Edits to a nanobody directed at an Algoriphagus thioredoxin family protein

The target is a thioredoxin family protein from an unclassified Algoriphagus, possibly a single domain of it: MSTLPKTKVKILHSSCCSIFPPIREQVERVAAGKNIQVEVEELSEMKDTMLYGALRFPSLVIHGKVYSYDEYAEDEKLVALLK

The starting nanobody, numbered sequentially rather than by an antibody scheme, is: QVQLVESGGGLVQAGGSLRLSCAVSGRTSSIYAIGWFRQAPGKEREFVAGIIWSVGITYVADSAKGRFTISRDNAKNSVYLQMDSLKPEDTALYYCAARLLGVTGPIGYPEVYAYWGQGTQVTVSS

Computed backbone of the complex, before any changes:
């Protein structure tokens, strides 16, 4: 159990905005509720975010796939991406 | 409906330089990024460098950092790969490829590129 790999989550923010939703806190909370270990990285610089091709922000990168946060903001939808 | 034509390959001694060109035509307004990939015999195609079409942000693979530079000529629809300090391990068929707007995934993954050139051979002798 403690040797299982963590699910890597990247949160892609727009470089133009100074206020970010508390997505890290949400991801950590819903993961803990399902005993999913996560490693969260937040990225906002254009060089770090544009390599993924996302056109909407915030976005999530989970298991190598990119998701628009506004489509998955509900806890049930978000936790489904982490599994 | 994007066409890519590579040029500039050839035979060069180790330590030498080459400049590859990728001529891009067709519906260039649909392009998100151009990538250079290479494939040596018996190996998988690997990412070398990429450039975001609209803003010119670049990415270079670790194996090529400090030696290769990708650039775009805005006046021409051409992308260049300047290759310096060439090594025999750089010998490969080099491809440019186009990634369209709306396709997501890491820039180094061949799967996110829809259009590919025919390739230009680079051979580095020791």
């Amino acid at each position: 159990m403690s040797t299982l790999p963590k699910t890597k989550v990247k949160i892609l923010h727009s470089s133009c905005c100074s206020i970010f939703p508390p997505i890290r806190e949400q991801v950590e909370r819903v993961a803990a509720g399902k005993n999913i270990q996560v490693e969260v990285e937040e990225l906002s610089e254009m060089k770090d975010t544009m390599l993924y091709g996302a056109l909407r922000f915030p976005s999530l990168v989970i298991h190598g796939k990119v998701y628009s946060y506004d489509e998955y903001a509900e806890d049930e939808k978000l936790v489904a991406l982490l599994k | 409906q994007v066409q890519l034509v590579e040029s500039g390959g050839g035979l060069v001694q180790a330590g030498g330089s080459l400049r590859l060109s990728c001529a891009v035509s067709g519906r260039t307004s649909s392009i998100y990024a151009i990538g250079w990939f290479r494939q040596a015999p018996g190996k998988e195609r690997e990412f070398v460098a990429g450039i975001i079409w609209s803003v010119g942000i670049t990415y270079v693979a670790d194996s090529a950092k400090g030696r290769f530079t990708i650039s775009r000529d805005n006046a021409k629809n051409s992308v260049y790969l300047q290759m310096d300090s060439l090594k025999p391990e750089d010998t490969a068929l080099y491809y440019c490829a186009a990634r369209l707007l709306g396709v997501t995934g890491p820039i180094g993954y061949p799967e996110v590129y829809a259009y590919w050139g025919q390739g230009t051979q680079v051979t580095v002798s020791s």

All structures here are predicted, and each effect comes from comparing modelled interfaces rather than from measurement.

The first mutant carries G105→W in the nanobody's CDR3, where the glycine forms a backbone-to-backbone hydrogen bond with target Y52. If this edit is made, binding is predicted to be much poorer than for the starting design, which serves as the reference. The mutant cannot be placed reliably on the target. A backbone hydrogen bond requires the two chains to approach closely, and a large indole ring probably prevents this.

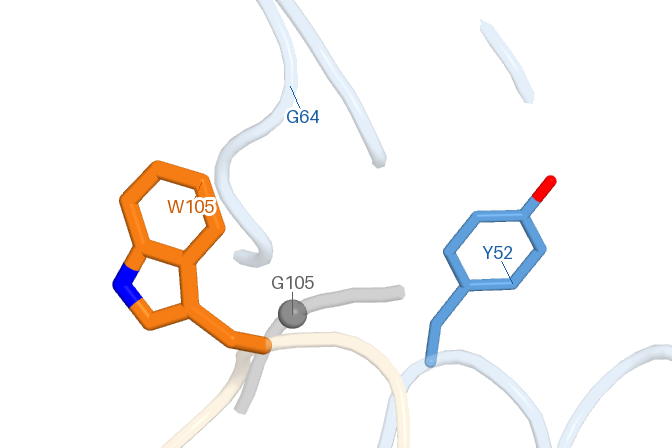
G105→W is shown near target Y52 and G64, with the old side chain in gray, the new one in orange and target residues in blue. Only one of the repeated predictions is pictured each time, with dashes for its possible hydrogen bonds; some don't hold up in repeat predictions, and the text doesn't count them.

Y59→W alters a CDR2 tyrosine that lies against target K47 and L51 and hydrogen-bonds to the backbone of both. This variant is predicted to perform worse than the reference, and its position on the target is uncertain. Tryptophan keeps the aromatic character, but it lacks the hydroxyl and its wider ring may fit poorly against the target helix.

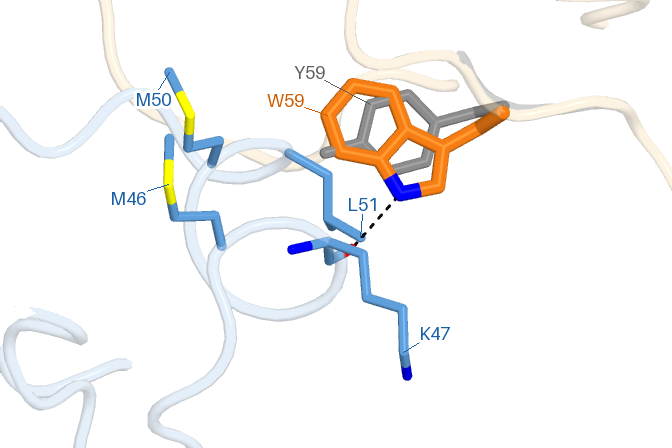
Y59→W is shown with target M46, K47, M50 and L51.

In CDR3, T104→S trims a threonine that rests on V66, a strand residue of the target. Swapped into the reference, the change greatly impairs predicted binding, leaving no well-defined complex. Serine retains the hydroxyl and lacks only a methyl group. That methyl may supply a nonpolar contact with the valine, or the branched side chain may help hold the loop in shape.

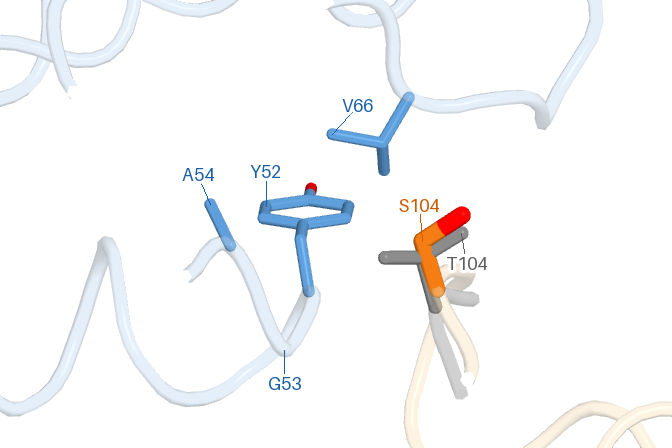
T104→S is shown with target Y52, G53, A54 and V66.

The edit I52→F replaces a CDR2 isoleucine that touches target M50. With phenylalanine here, binding is likely to be poorer, and no dependable arrangement of the two proteins emerges. Both residues are hydrophobic, so the difficulty is presumably one of shape, with a flat, rigid ring unable to fill the space beside the methionine as isoleucine does.

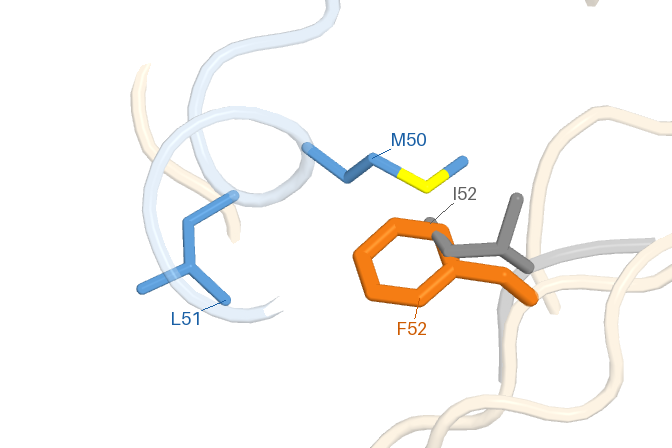
I52→F is shown beside target M50 and L51.

I107→S concerns a CDR3 residue that meets target L51 in two ways, through a hydrogen bond between backbones and through nonpolar packing. The serine mutant fares far worse than the reference in the prediction and has no clear binding mode. Serine could in principle make the same backbone bond, which suggests that the hydrophobic side chain is needed to cover the leucine and keep that bond in position.

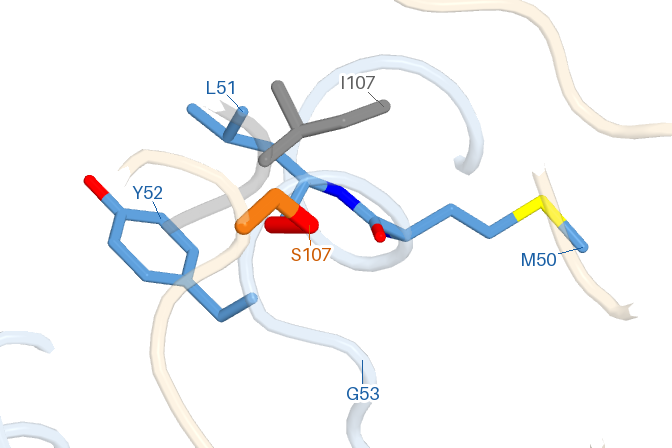
I107→S is shown with target M50, L51, Y52 and G53.

The neighboring edit, G108→E, adds an acidic side chain at a CDR3 position that has no consistent contact with the target. This change boosts predicted binding, and the mutant becomes the reference. E108 forms no lasting contact either, so the interface does not explain the gain. One possibility is that replacing a flexible glycine steadies the loop next to I107.

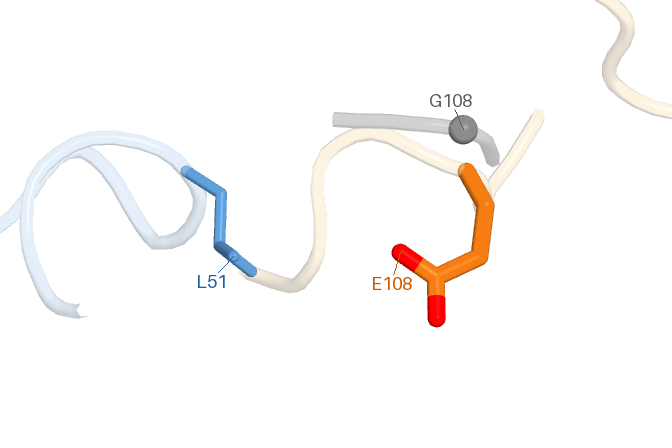
G108→E is shown with target L51.

On the reference that now carries E108, G105→A adds a single methyl group to the CDR3 glycine whose backbone bonds to target Y52. Binding is expected to be much poorer, and the nanobody no longer docks convincingly. Since alanine is disfavored along with tryptophan, the site may have no room for any side chain, or the loop may need a backbone conformation that only glycine adopts easily.

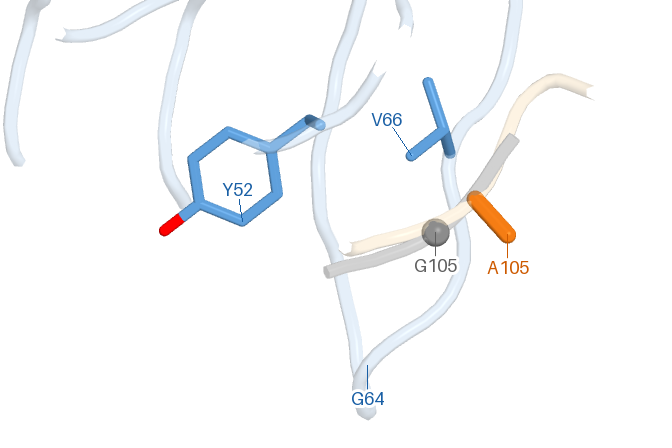
G105→A is shown with target Y52, G64 and V66.

I57→D puts a negative charge in place of a CDR2 isoleucine that lies across target M46 and K47. The variant ranks far below the reference in predicted binding, with no trustworthy placement on the target. Although a lysine is nearby, the isoleucine probably engages the hydrocarbon part of that side chain along with the methionine. A short carboxylate would cover neither well and is costly to remove from water.

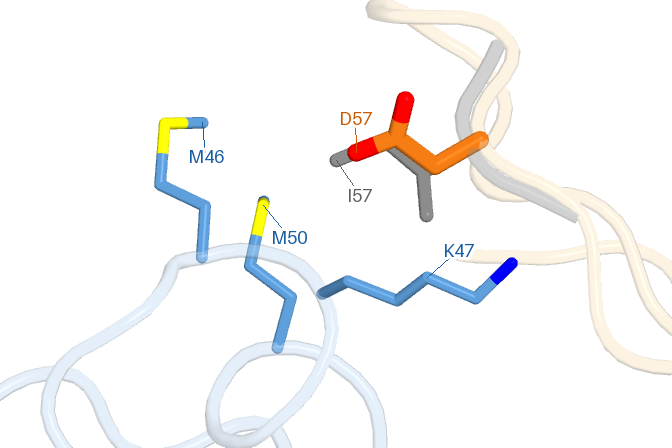
I57→D, laid onto the earlier design's pose, is shown with target M46, K47 and M50.

I57→R places the opposite charge at the same nanobody position, again replacing the isoleucine that contacts target M46 and K47. This substitution sharply weakens modelled binding, and the geometry of the complex is unresolved. Repulsion from the lysine may contribute. With both charges disfavored, however, the simpler inference is that this patch calls for a nonpolar partner.

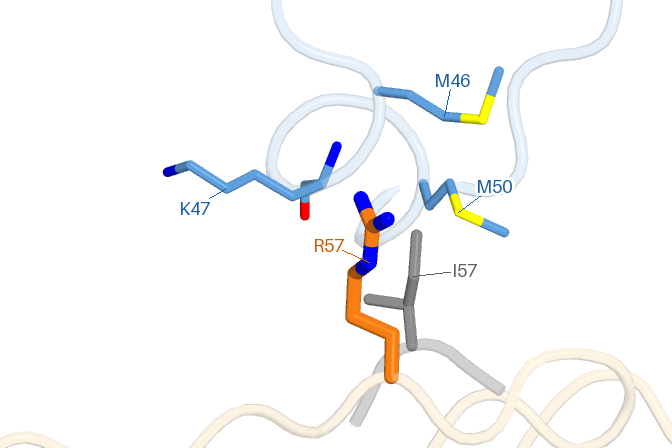
I57→R is shown with target M46, K47 and M50.

G105→N introduces a small polar side chain at the CDR3 glycine paired with the backbone of target Y52. If this edit is made, binding is likely to be far poorer, and no firm pose is obtained. Asparagine can often stand in for glycine in unusual turn conformations. That it does not here points toward a lack of space, although a strict conformational requirement remains possible.

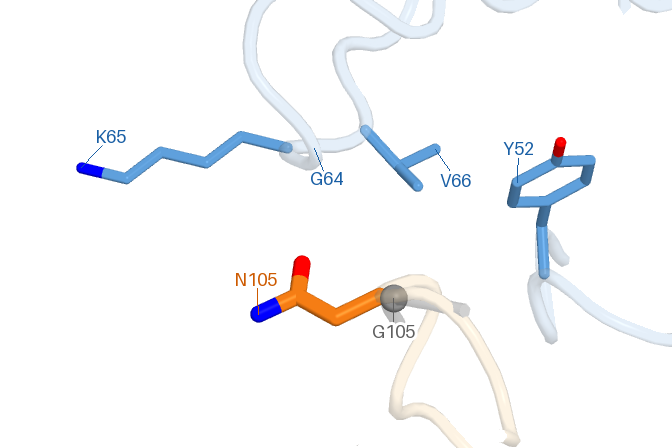
G105→N, laid onto the earlier design's pose, is shown with target Y52, G64, K65 and V66.

A33→V enlarges a CDR1 residue that does not regularly touch the target. The mutant is predicted to perform much worse than the reference, and its orientation on the target is in doubt. No lost contact accounts for this. The extra bulk may act within the nanobody, displacing the adjacent Y32 or other residues that form the binding surface.

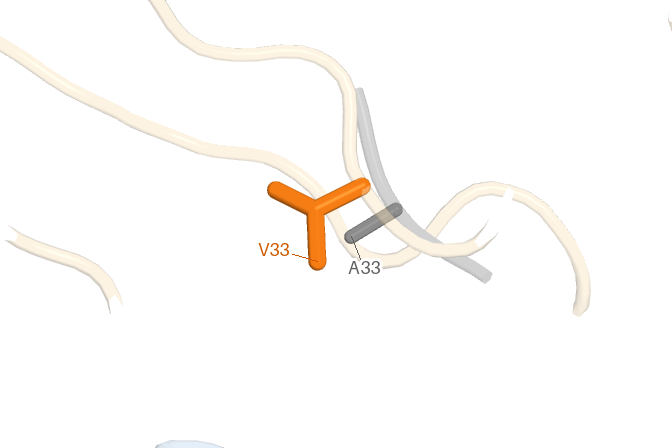
A33→V is shown, with no target residue close enough to be drawn.

Y32→M removes a CDR1 tyrosine that lies against target M50 and G53 and hydrogen-bonds to the M50 backbone. Introduced into the reference, it causes a large drop in predicted binding and yields no credible complex. Methionine is hydrophobic but offers neither a hydroxyl nor a rigid, flat face. Either feature could matter, since the edit removes both at once.

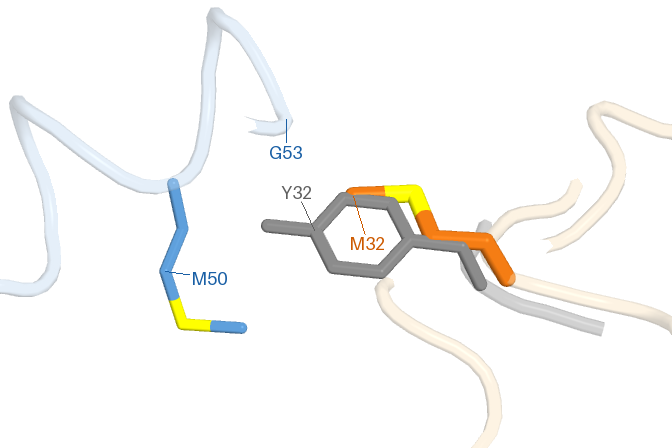
Y32→M is shown with target M50 and G53.

Also in CDR1, T28→I exchanges a threonine that makes no persistent target contact for a nonpolar residue that is similarly branched. Binding is predicted to be better, and this mutant, which retains E108, becomes the reference. I28 also stays clear of the target, but contacts shift elsewhere. Nanobody P106 and Y109 now reach target G64, while nanobody Y59 loses its hydrogen bonds to the backbone of target K47 and L51. The effect appears indirect, perhaps a small change in how the nanobody sits, and it suggests that those Y59 bonds are dispensable.

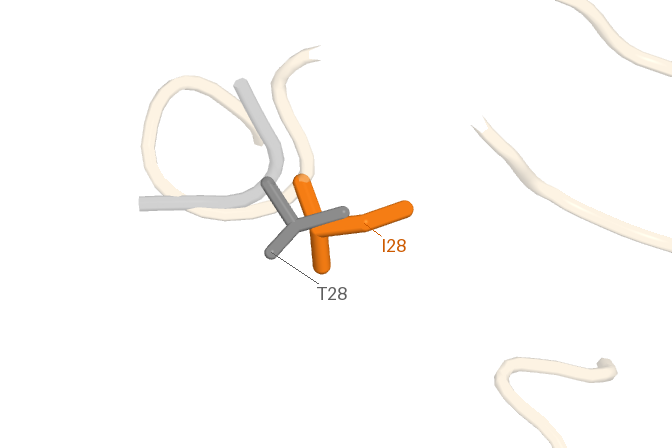
T28→I is shown, with no target residue near enough to appear.

R99→W replaces a CDR3 arginine that hydrogen-bonds to the backbone of target L51 and Y52. This variant outperforms the reference in the prediction and takes its place, carrying I28 and E108 forward. W99 gives up the arginine's hydrogen bonds and instead lies against target L51, Y52 and G53. The indole plausibly suits this largely nonpolar helix end, where the glycine leaves room for a broad ring, and it spares the cost of partly burying a charge.

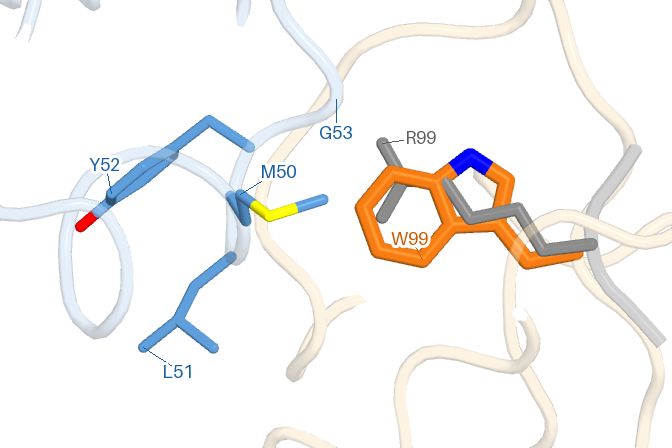
R99→W is shown with target M50, L51, Y52 and G53.

With W99 in place, G105→D puts an acidic residue at the CDR3 glycine that hydrogen-bonds to the target Y52 backbone. The edit severely impairs predicted binding, and the mutant finds no assured position on the target. Large, small, polar and charged replacements all behave alike here, so the likely cause is the presence of a side chain at all, whatever its chemistry.

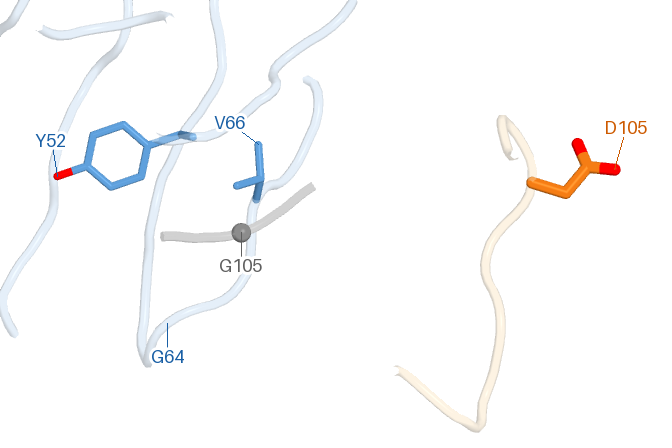
G105→D, laid onto the earlier design's pose, is shown with target Y52, G64 and V66.

I52→R substitutes a long, charged side chain for the CDR2 isoleucine in contact with target M50. Binding is expected to be much poorer, and the complex is ill defined. Arginine is more damaging than phenylalanine was, although the two are judged against different references. Both results fit a confined hydrophobic site in which extra size is unfavorable and charge adds a further penalty.

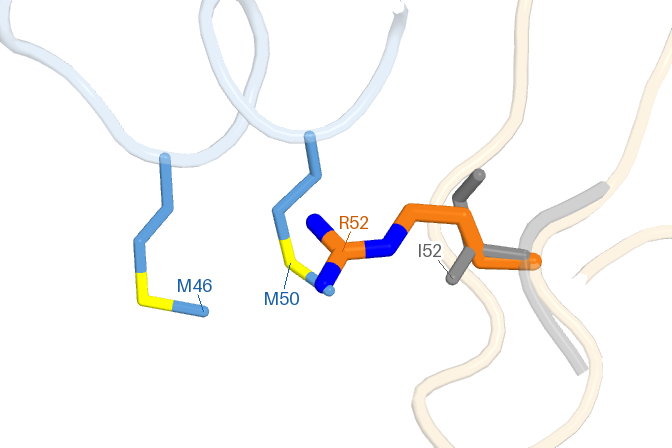
I52→R is shown with target M46 and M50.

The best design overall carries T28→I, R99→W and G108→E. It has a confidently modelled interface and is predicted to bind far better than the starting nanobody. Its sequence is: QVQLVESGGGLVQAGGSLRLSCAVSGRISSIYAIGWFRQAPGKEREFVAGIIWSVGITYVADSAKGRFTISRDNAKNSVYLQMDSLKPEDTALYYCAAWLLGVTGPIEYPEVYAYWGQGTQVTVSS

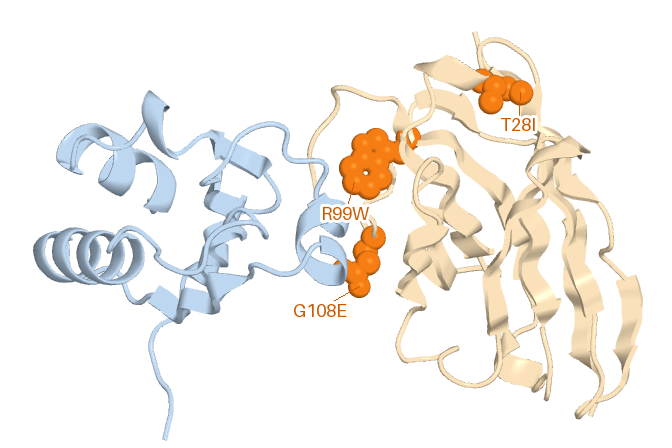
The whole final complex is shown with the target in pale blue, the nanobody in pale orange and the side chains that differ from the start as orange spheres.

The predictions favor a binder that covers the target's helical residues M46, K47, M50, L51 and Y52, and the adjoining G53, with closely fitted, mostly nonpolar side chains. In the nanobody, I52 and V55 meet target M50, I57 meets target M46 and K47, and I107 meets target L51, all through branched aliphatic groups. Aromatic residues complete the cover, with tyrosine preferred at nanobody positions 32 and 59 and tryptophan favored over arginine at 99. CDR3 also pairs its backbone with the target's through G105 and I107, while T104 reaches target G53 and V66, P106 reaches target Y52 and G64, and Y109 reaches target G64.

The changes to avoid, on these predictions, are any side chain at nanobody position 105, charge at 52 or 57, added bulk at 33, 52 or 59, methionine at 32, and serine at 104 or 107. Positions outside the contact surface also deserve attention, since I28 and E108 each improve predicted binding without steadily touching the target.